Mutating a minibinder against a Bradyrhizobium ABC transporter substrate binding protein

The target is an ABC transporter substrate binding protein from an unclassified Bradyrhizobium, possibly just one domain of it.

Target sequence: MAALLFNPESAPYGPFYVQAAHQMESRLGLKIAGASVRSGPGIAAAIETAARTGGGLVVLPDGGFFGTHSTMAIALLAQRRVPAIFAVRFYASNGGLMSYGADLTQQFRDGAGYVDRLLRGADISTLPVQFATRFELVINMKTARALGLTVPNRLLLDAELIE

Starting binder: MSDVLKKFEELLDENDDDDISSIFSIAQIIIKEIAEEFENDDDDEDDEEEVEEKIEVLQLVVQLKILKQI

This is the structural model for those sequences.
């Protein structure tokens, strides 16, 4: 079981992502549930539910809502031993278990290249829109140990490991 | 949406879908194809939102695969 956590007010596409994940349930071998939350207590309740069912949590991007509550949420995830994955490495660095998302270094280099082309006289109308094309897995090993998790070697080889 | 998931499933069928390194490689291939197709099809700003949605769906599916490994 995996719950997809989102605030439908700040992330209105959340139900769309839940539907997409449902299409993949048999292939993933997971049951998927949406966890719509609108408050800090709502986040806490979703974490308690995941703990009760022995499931994991995916924290969807939500325009800053989760960030407002992240200290409480990360502490509760650790207390309840709920494995969670985030979209930005900031949360893994601040005690979350892991993140999979865009490589910020690539976005910085791509932006610098864009500026360089403009300084060399490129017409802004000819510059392509830039999207992140490299994604990174970050695992907080201190958090993994606190949860009593043994991270498979395959993930360790492909991940940036932090403390 | 279903196009990106269909492509992901097709590449999984051609590879060992229990191998997380293959999952990352497959995801990278699809993400680059999405970005390149948008670049070549230069229509309007609505296409940018569609590209972002496709990438985010793929990111989500990979996140779920990672979570299952745990």
């Amino acid at each position: 079981m995996a719950a997809l956590l989102f605030n439908p007010e700040s992330a209105p596409y959340g139900p769309f992502y839940v539907q997409a994940a449902h299409q993949m349930e048999s292939r993933l071998g997971l049951k998927i549930a949406g966890a719509s939350v609108r408050s800090g207590p709502g986040i806490a309740a979703a974490i308690e539910t995941a703990a009760r069912t022995g499931g994991g949590l995916v924290v969807l991007p939500d325009g800053g809502f989760f960030g407002t509550h992240s200290t409480m949420a990360i502490a509760l995830l650790a207390q309840r031993r709920v494995p969670a994955i985030f979209a930005v490495r900031f949360y893994a660095s601040n005690g979350g278990l892991m993140s999979y998302g865009a490589d910020l270094t690539q976005q910085f280099r791509d932006g610098a290249g864009y500026v360089d082309r403009l300084l060399r006289g490129a017409d802004i109308s000819t510059l392509p829109v830039q999207f992140a094309t490299r994604f990174e897995l970050v695992i907080n090993m201190k958090t993994a140990r606190a949860l009593g998790l043994t991270v498979p070697n395959r993930l360790l080889l492909d991940a940036e490991l932090i403390e | 949406m279903s196009d990106v998931l269909k492509k992901f499933e097709e590449l999984l069928d051609e590879n060992d879908d229990d191998d997380i390194s293959s999952i990352f490689s497959i995801a990278q291939i699809i993400i680059k194809e999405i970005a390149e197709e948008f670049e070549n099809d230069d229509d309007d700003e609505d296409d940018e939102e569609e590209v972002e949605e496709k990438i985010e769906v793929l990111q989500l599916v990979v996140q779920l695969k990672i979570l299952k490994q745990i």

The binder has 70 residues and three helices. Helix 1 lies against target A20, Q23, M24 and R27, while helix 2 reaches from target R154 and D158 across to F131. Helix 3 runs from target F131 past Y17 and Y100 into a largely hydrophobic surface that includes L30, V58, I85 and M98.

Every structure and effect here comes from a computed model of the complex, and none has been measured. All mutations are in the binder, and each design builds on the current lead, which at first is the starting sequence.

1. E53M, E56Y and Q69F. Binder E53 grazes target Y13 and Y17, E56 hydrogen bonds to Y17, and Q69 rests on L155. Carrying these mutations, the binder is predicted to bind like the current lead. M53 packs on target Y13 and F16 and F69 adds R154, but Y56 meets Y17 without the hydrogen bond. Gains and losses may cancel, and the lead stays.

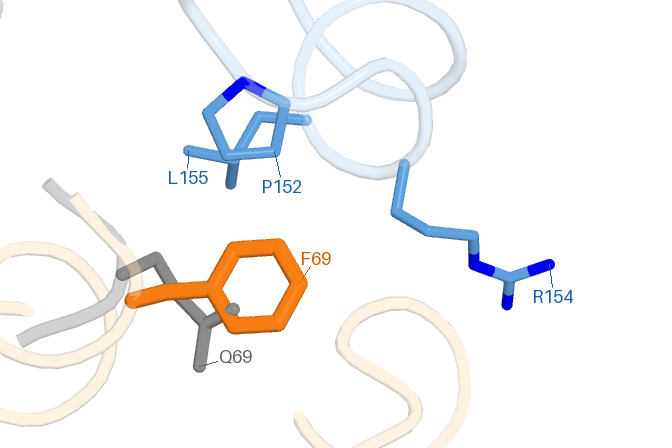
Q69F beside target P152, R154 and L155, with the old side chain gray, the new one orange and target residues blue. Throughout, dashed lines are the polar contacts of just the one model drawn; a bond that most other predictions lack is treated as absent in the text.

2. E53F and Q63E. Binder E53 only brushes the target, whereas Q63 packs on target I85 and Y100 and hydrogen bonds to the F86 and Y100 backbones. In this variant, the modelled interaction is as strong as in the current lead. F53 lies against target F16 and Y17, perhaps making up for E63, which keeps its packing but loses both hydrogen bonds. Neither mutation is kept.

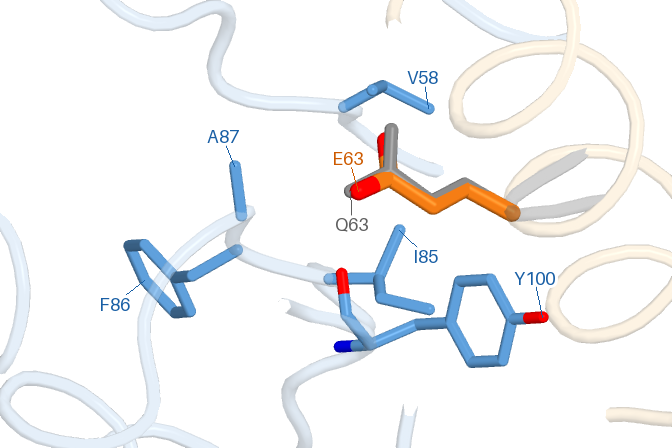
Q63E among target V58, I85, F86, A87 and Y100.

3. V51A. Binder V51, in helix 3, leans on target F131. Predicted affinity is retained from the current lead. Alanine still reaches the ring, so valine's two extra methyl groups seem dispensable. The lead is unchanged.

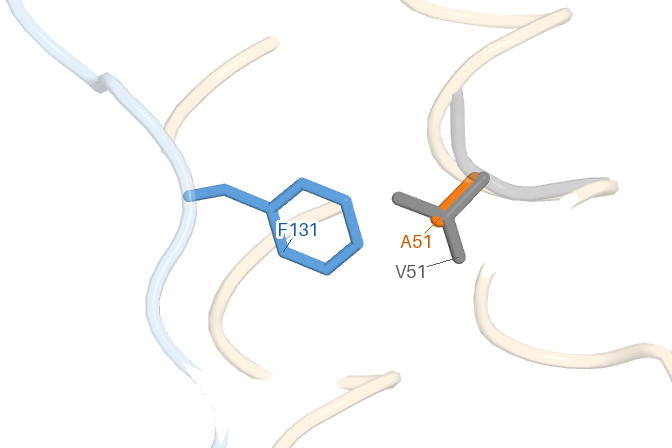
V51A next to target F131.

4. D19S and I66A. Binder D19 skims target R154 from a loop, and I66 sits among target I85, M98, Y100, L137 and L155. The interaction is predicted to keep the strength of the current lead. S19 stays peripheral and A66 makes only faint contact. New contacts between binder Q28 and target F135 may compensate, or this hydrophobic patch may not need filling completely. Both mutations are set aside.

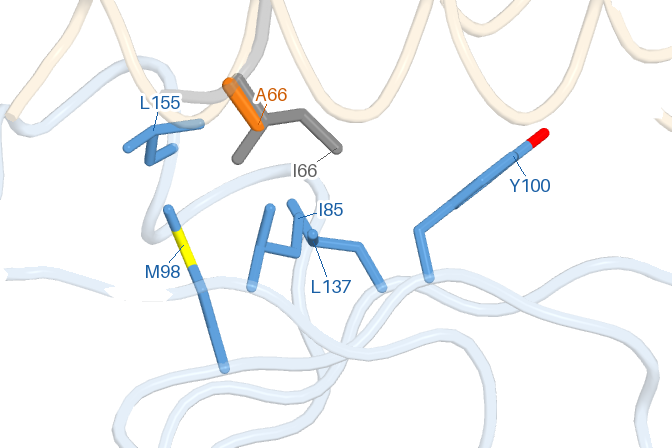
I66A with target I85, M98, Y100, L137 and L155.

5. E9Y and K68Q. Binder E9 touches target M24, while K68 lies on target L30 and hydrogen bonds to the G29 backbone. For this pair, computed binding is steady. Y9 adds target R27, though binder L5 and F8 lose some packing, possibly to accommodate the ring. Q68 moves its hydrogen bond to the target L28 backbone. The lead holds.

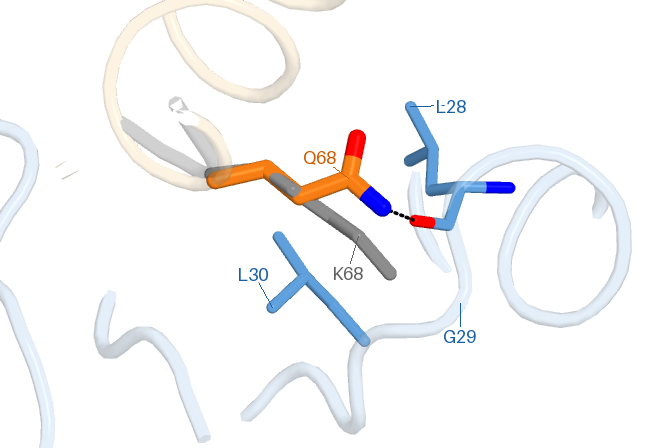
K68Q near target L28, G29 and L30.

6. E9N. Binder E9 sits in helix 1, against target M24. Carrying E9N, the binder is expected to bind better than the current lead. N9 keeps that contact, and its backbone now hydrogen bonds to target R27. A shorter, neutral side chain may let the helix settle more comfortably by the arginine. This design becomes the lead.

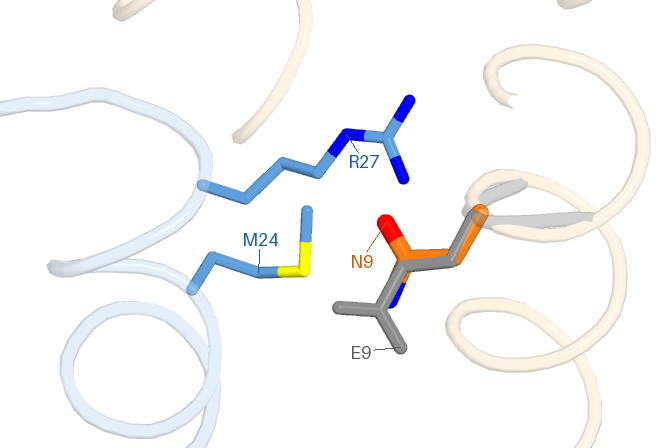
E9N with target M24 and R27.

7. V51A and E52Y. Binder V51 packs on target F131, which E52 hardly reaches in the current lead. In this variant, the predicted association is stronger. A51 keeps its contact, and Y52 packs on both target I124 and F131. Since V51A alone was neutral earlier, tyrosine is the likelier contributor, its ring suiting these nonpolar neighbors better than a carboxylate. Both mutations carry forward.

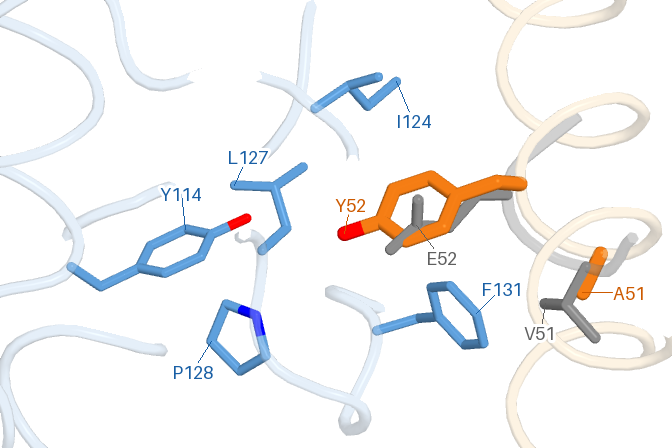
E52Y and V51A near target I124, L127, P128 and F131.

8. K32D and E48Y. Binder K32 has no consistent contact in the current lead, and E48 touches target V129. Modelled affinity is retained. D32 just grazes target T133, while Y48 spans V129 and F131. The extra aromatic contact brings no evident benefit in this pairing, so the lead stays.

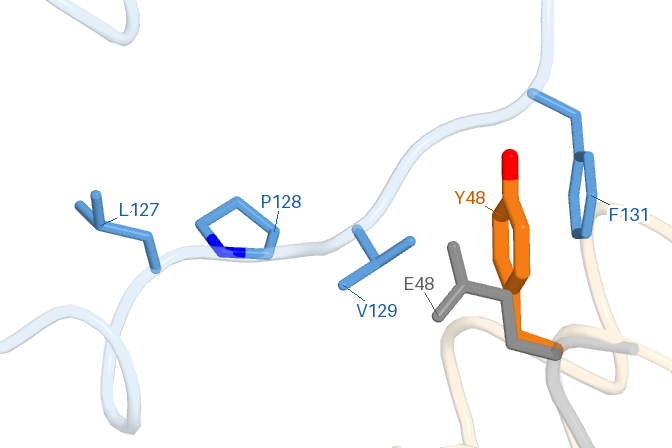
E48Y beside target L127, P128, V129 and F131.

9. A35Y and Q63V. Binder A35 touches target F131. Q63 packs on target V58, I85 and Y100 and hydrogen bonds to the Y100 backbone. The interaction is predicted to lose strength against the current lead. Both replacements keep their packing partners, but valine's side chain cannot hydrogen bond. That may not be the whole explanation, since Q63E also lost its hydrogen bonds in a design that held level, and Y35 could be too bulky. The pair is dropped.

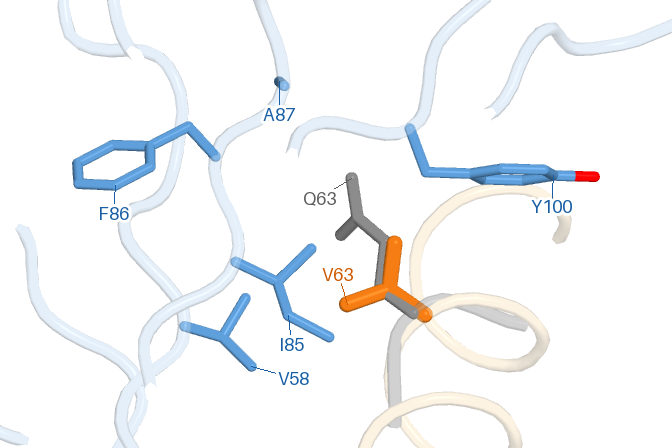
Q63V among target V58, I85, F86, A87 and Y100.

10. D18W and L64Y. Binder D18 forms a salt bridge with target R27, and L64 nestles among target L28, L30, I32 and V58. Expected binding is level with the current lead. W18 trades the salt bridge for packing on target L28. Y64 leaves L28 and V58 for A2 and K31, hydrogen bonding to the K31 backbone. These look like even exchanges, and neither is kept.

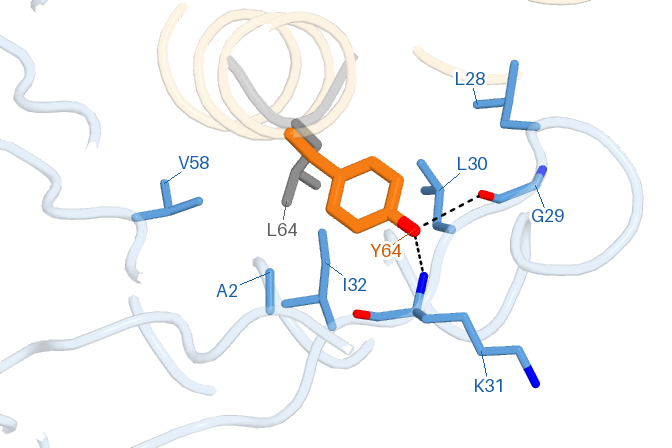
L64Y with target A2, L28, L30, K31, I32 and V58.

11. N9R and Y52H. Binder N9 touches target M24 and now hydrogen bonds to R27 through both backbone and side chain. Y52 covers target I124 and F131. Carrying these mutations, the binder is predicted to bind worse than the current lead. R9 loses both hydrogen bonds and puts positive charge near target R27, while the smaller, more polar H52 finds no lasting contact. Either could be responsible, and the lead keeps N9 and Y52.

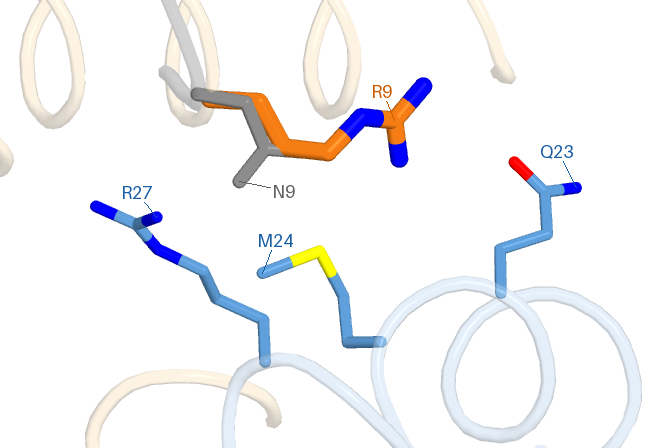
N9R near target Q23, M24 and R27.

12. A35V and E49P. Binder A35 rests on target F131, and E49 has no regular partner on the target. In this variant, the computed interaction is as strong as in the current lead. V35 adds target T133, and P49 stays out of the interface. Proline often disrupts helices, but may be tolerated this early in helix 3. The lead is unchanged.

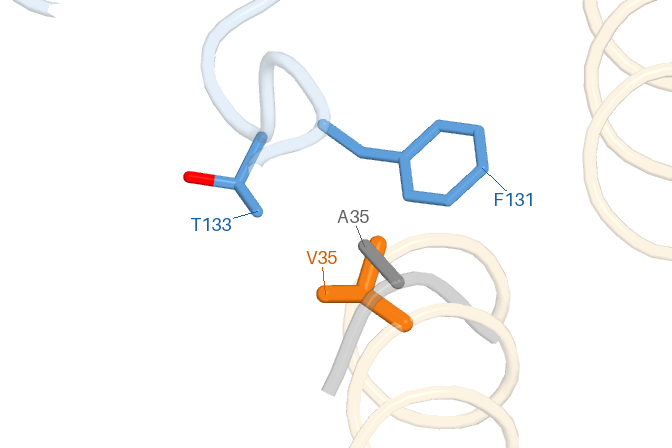
A35V beside target F131 and T133.

13. I66V and Q69S. Binder I66 contacts target I85, M98, Y100, L137 and L155, and Q69 also touches L155. Predicted affinity improves over the current lead. V66 gives up only Y100, and S69 keeps L155. Binder Q59 and Q63 regain hydrogen bonds to the target Y100 and F86 backbones, respectively. Less bulk may help helix 3 seat itself, though the two mutations' effects can't be separated. Both join the lead.

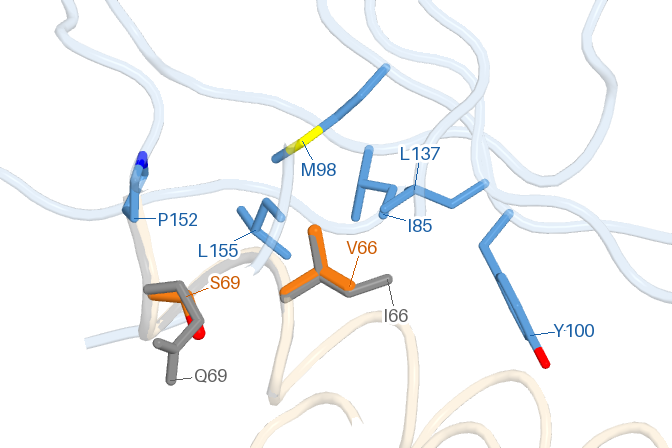
I66V and Q69S with target I85, M98, Y100, L137 and L155.

14. I20V and L64F. Binder I20 lies on target R154 and L155, and L64 on target L28, L30, I32 and V58. The modelled interaction keeps the strength of the current lead. V20 holds both partners, while F64 leaves L28 and adds target A2, A3, L4 and A21. As with L64Y, there seems to be room for a ring but no clear reward. The lead stays.

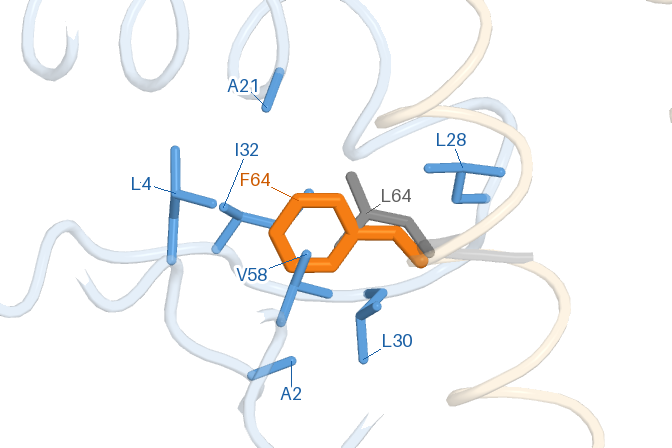
L64F among target A2, L4, A21, L28, L30, I32 and V58.

15. E48Y and E53Q. Binder E48 touches target V129, and E53 brushes target Y13 and Y17. For this pair, predicted binding is steady. Y48 again adds target F131, and Q53 remains at the fringe. Binder A35 loses F131, and Q28 and Q59 lose hydrogen bonds to the target backbone, which may offset any gain. Neither mutation is adopted here.

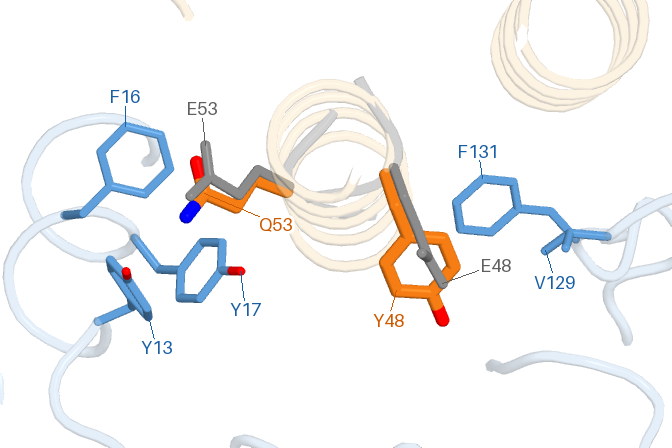
E48Y and E53Q with target Y13, F16, Y17, V129 and F131.

16. D16G, F24M and E48Y. Binder D16 is a loop residue with no stable contact, F24 packs on target Y100, L137 and D158, and E48 touches V129. Carrying all three, the binder is expected to bind better than the current lead. G16 stays clear of the target, binder M24 keeps L137 and D158, and Y48 covers V129 and F131. The contacts don't readily explain the gain, especially as binder Q59 and Q63 each lose a hydrogen bond. E48Y appeared in two neutral designs, so a more flexible loop or side chain may matter, but nothing isolates the cause. All three carry forward.

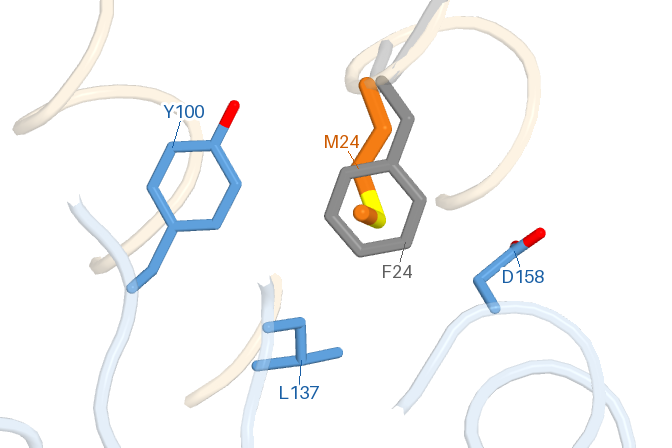
F24M near target Y100, L137 and D158.

17. L5A, A51E and K68G. Binder L5 packs on target A20, Q23 and M24, A51 touches F131, and K68 lies on L30 with a hydrogen bond to the G29 backbone. In this variant, predicted binding is far weaker than in the current lead. A5 and G68 barely reach the target, and E51 presses a charged side chain against target F131. Glycine may also loosen the end of helix 3. Any of these could contribute, and all are discarded.

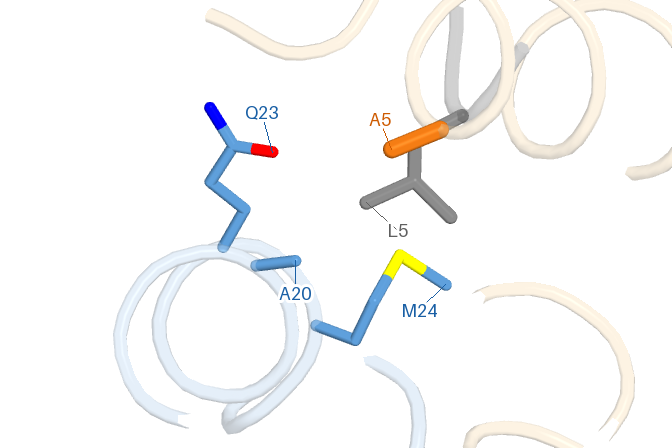
L5A with target A20, Q23 and M24.

18. Y52M and K65W. Binder Y52 now packs only on target F131, and K65 on target L28. Computed affinity is retained from the current lead. M52 keeps F131, suggesting that a nonpolar chain can stand in for the ring. W65 spreads over target M24, R27 and L28, but binder D18 and K68 lose some packing nearby. The lead stays.

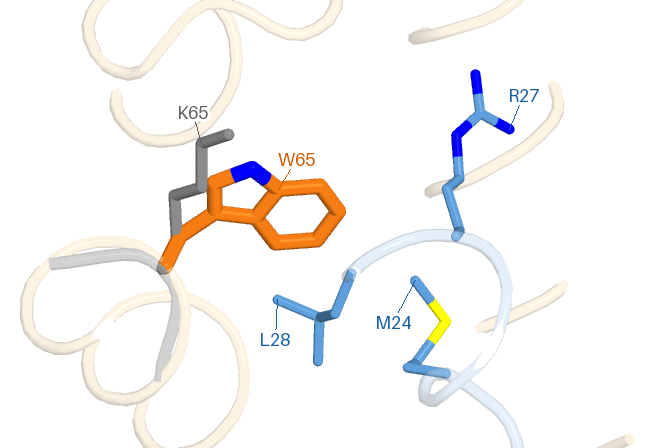
K65W beside target M24, R27 and L28.

The best overall is design 16, carrying E9N, D16G, F24M, E48Y, V51A, E52Y, I66V and Q69S. It is predicted to bind far better than the starting design, and its modelled interface is a confident one.

Final binder: MSDVLKKFNELLDENGDDDISSIMSIAQIIIKEIAEEFENDDDDEDDYEEAYEKIEVLQLVVQLKVLKSI

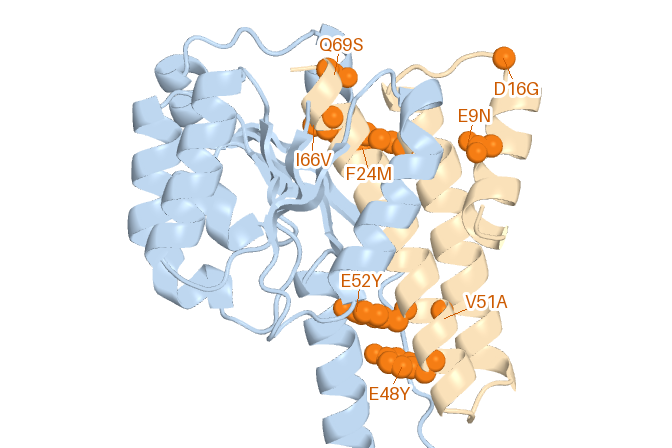
The final complex, with the target pale blue, the binder pale orange and side chains that differ from the start as orange spheres.

The predictions favor a binder whose third helix carries most of the interface. Binder V57, L60, L64, V66, L67 and I70 supply hydrophobic packing from target Y17 through V58 and I85 to L155, with Q59 and Q63 against target Y100. Position 64 accepts leucine or an aromatic ring, and the smaller V66 and S69 are favored as a pair. Around target F131, the models favor tyrosine at binder 52, with methionine apparently tolerated, and a small nonpolar residue at 51. Y48 and binder M24 suit the interface in combination with G16.

On helix 1, the best supported choice is asparagine at binder 9, hydrogen bonding to target R27, with D13 and nearby D18 supplying salt bridges and L5 covering target M24.

The warnings all come from combined mutations. The predictions disfavor stripping binder 5 and 68 of their side chains while placing a charge at 51, pairing arginine at 9 with histidine at 52, and pairing tyrosine at 35 with valine at 63. Bulk added just to make more contacts, as at binder 53, 64, 65 and 69, brings no predicted gain in these designs.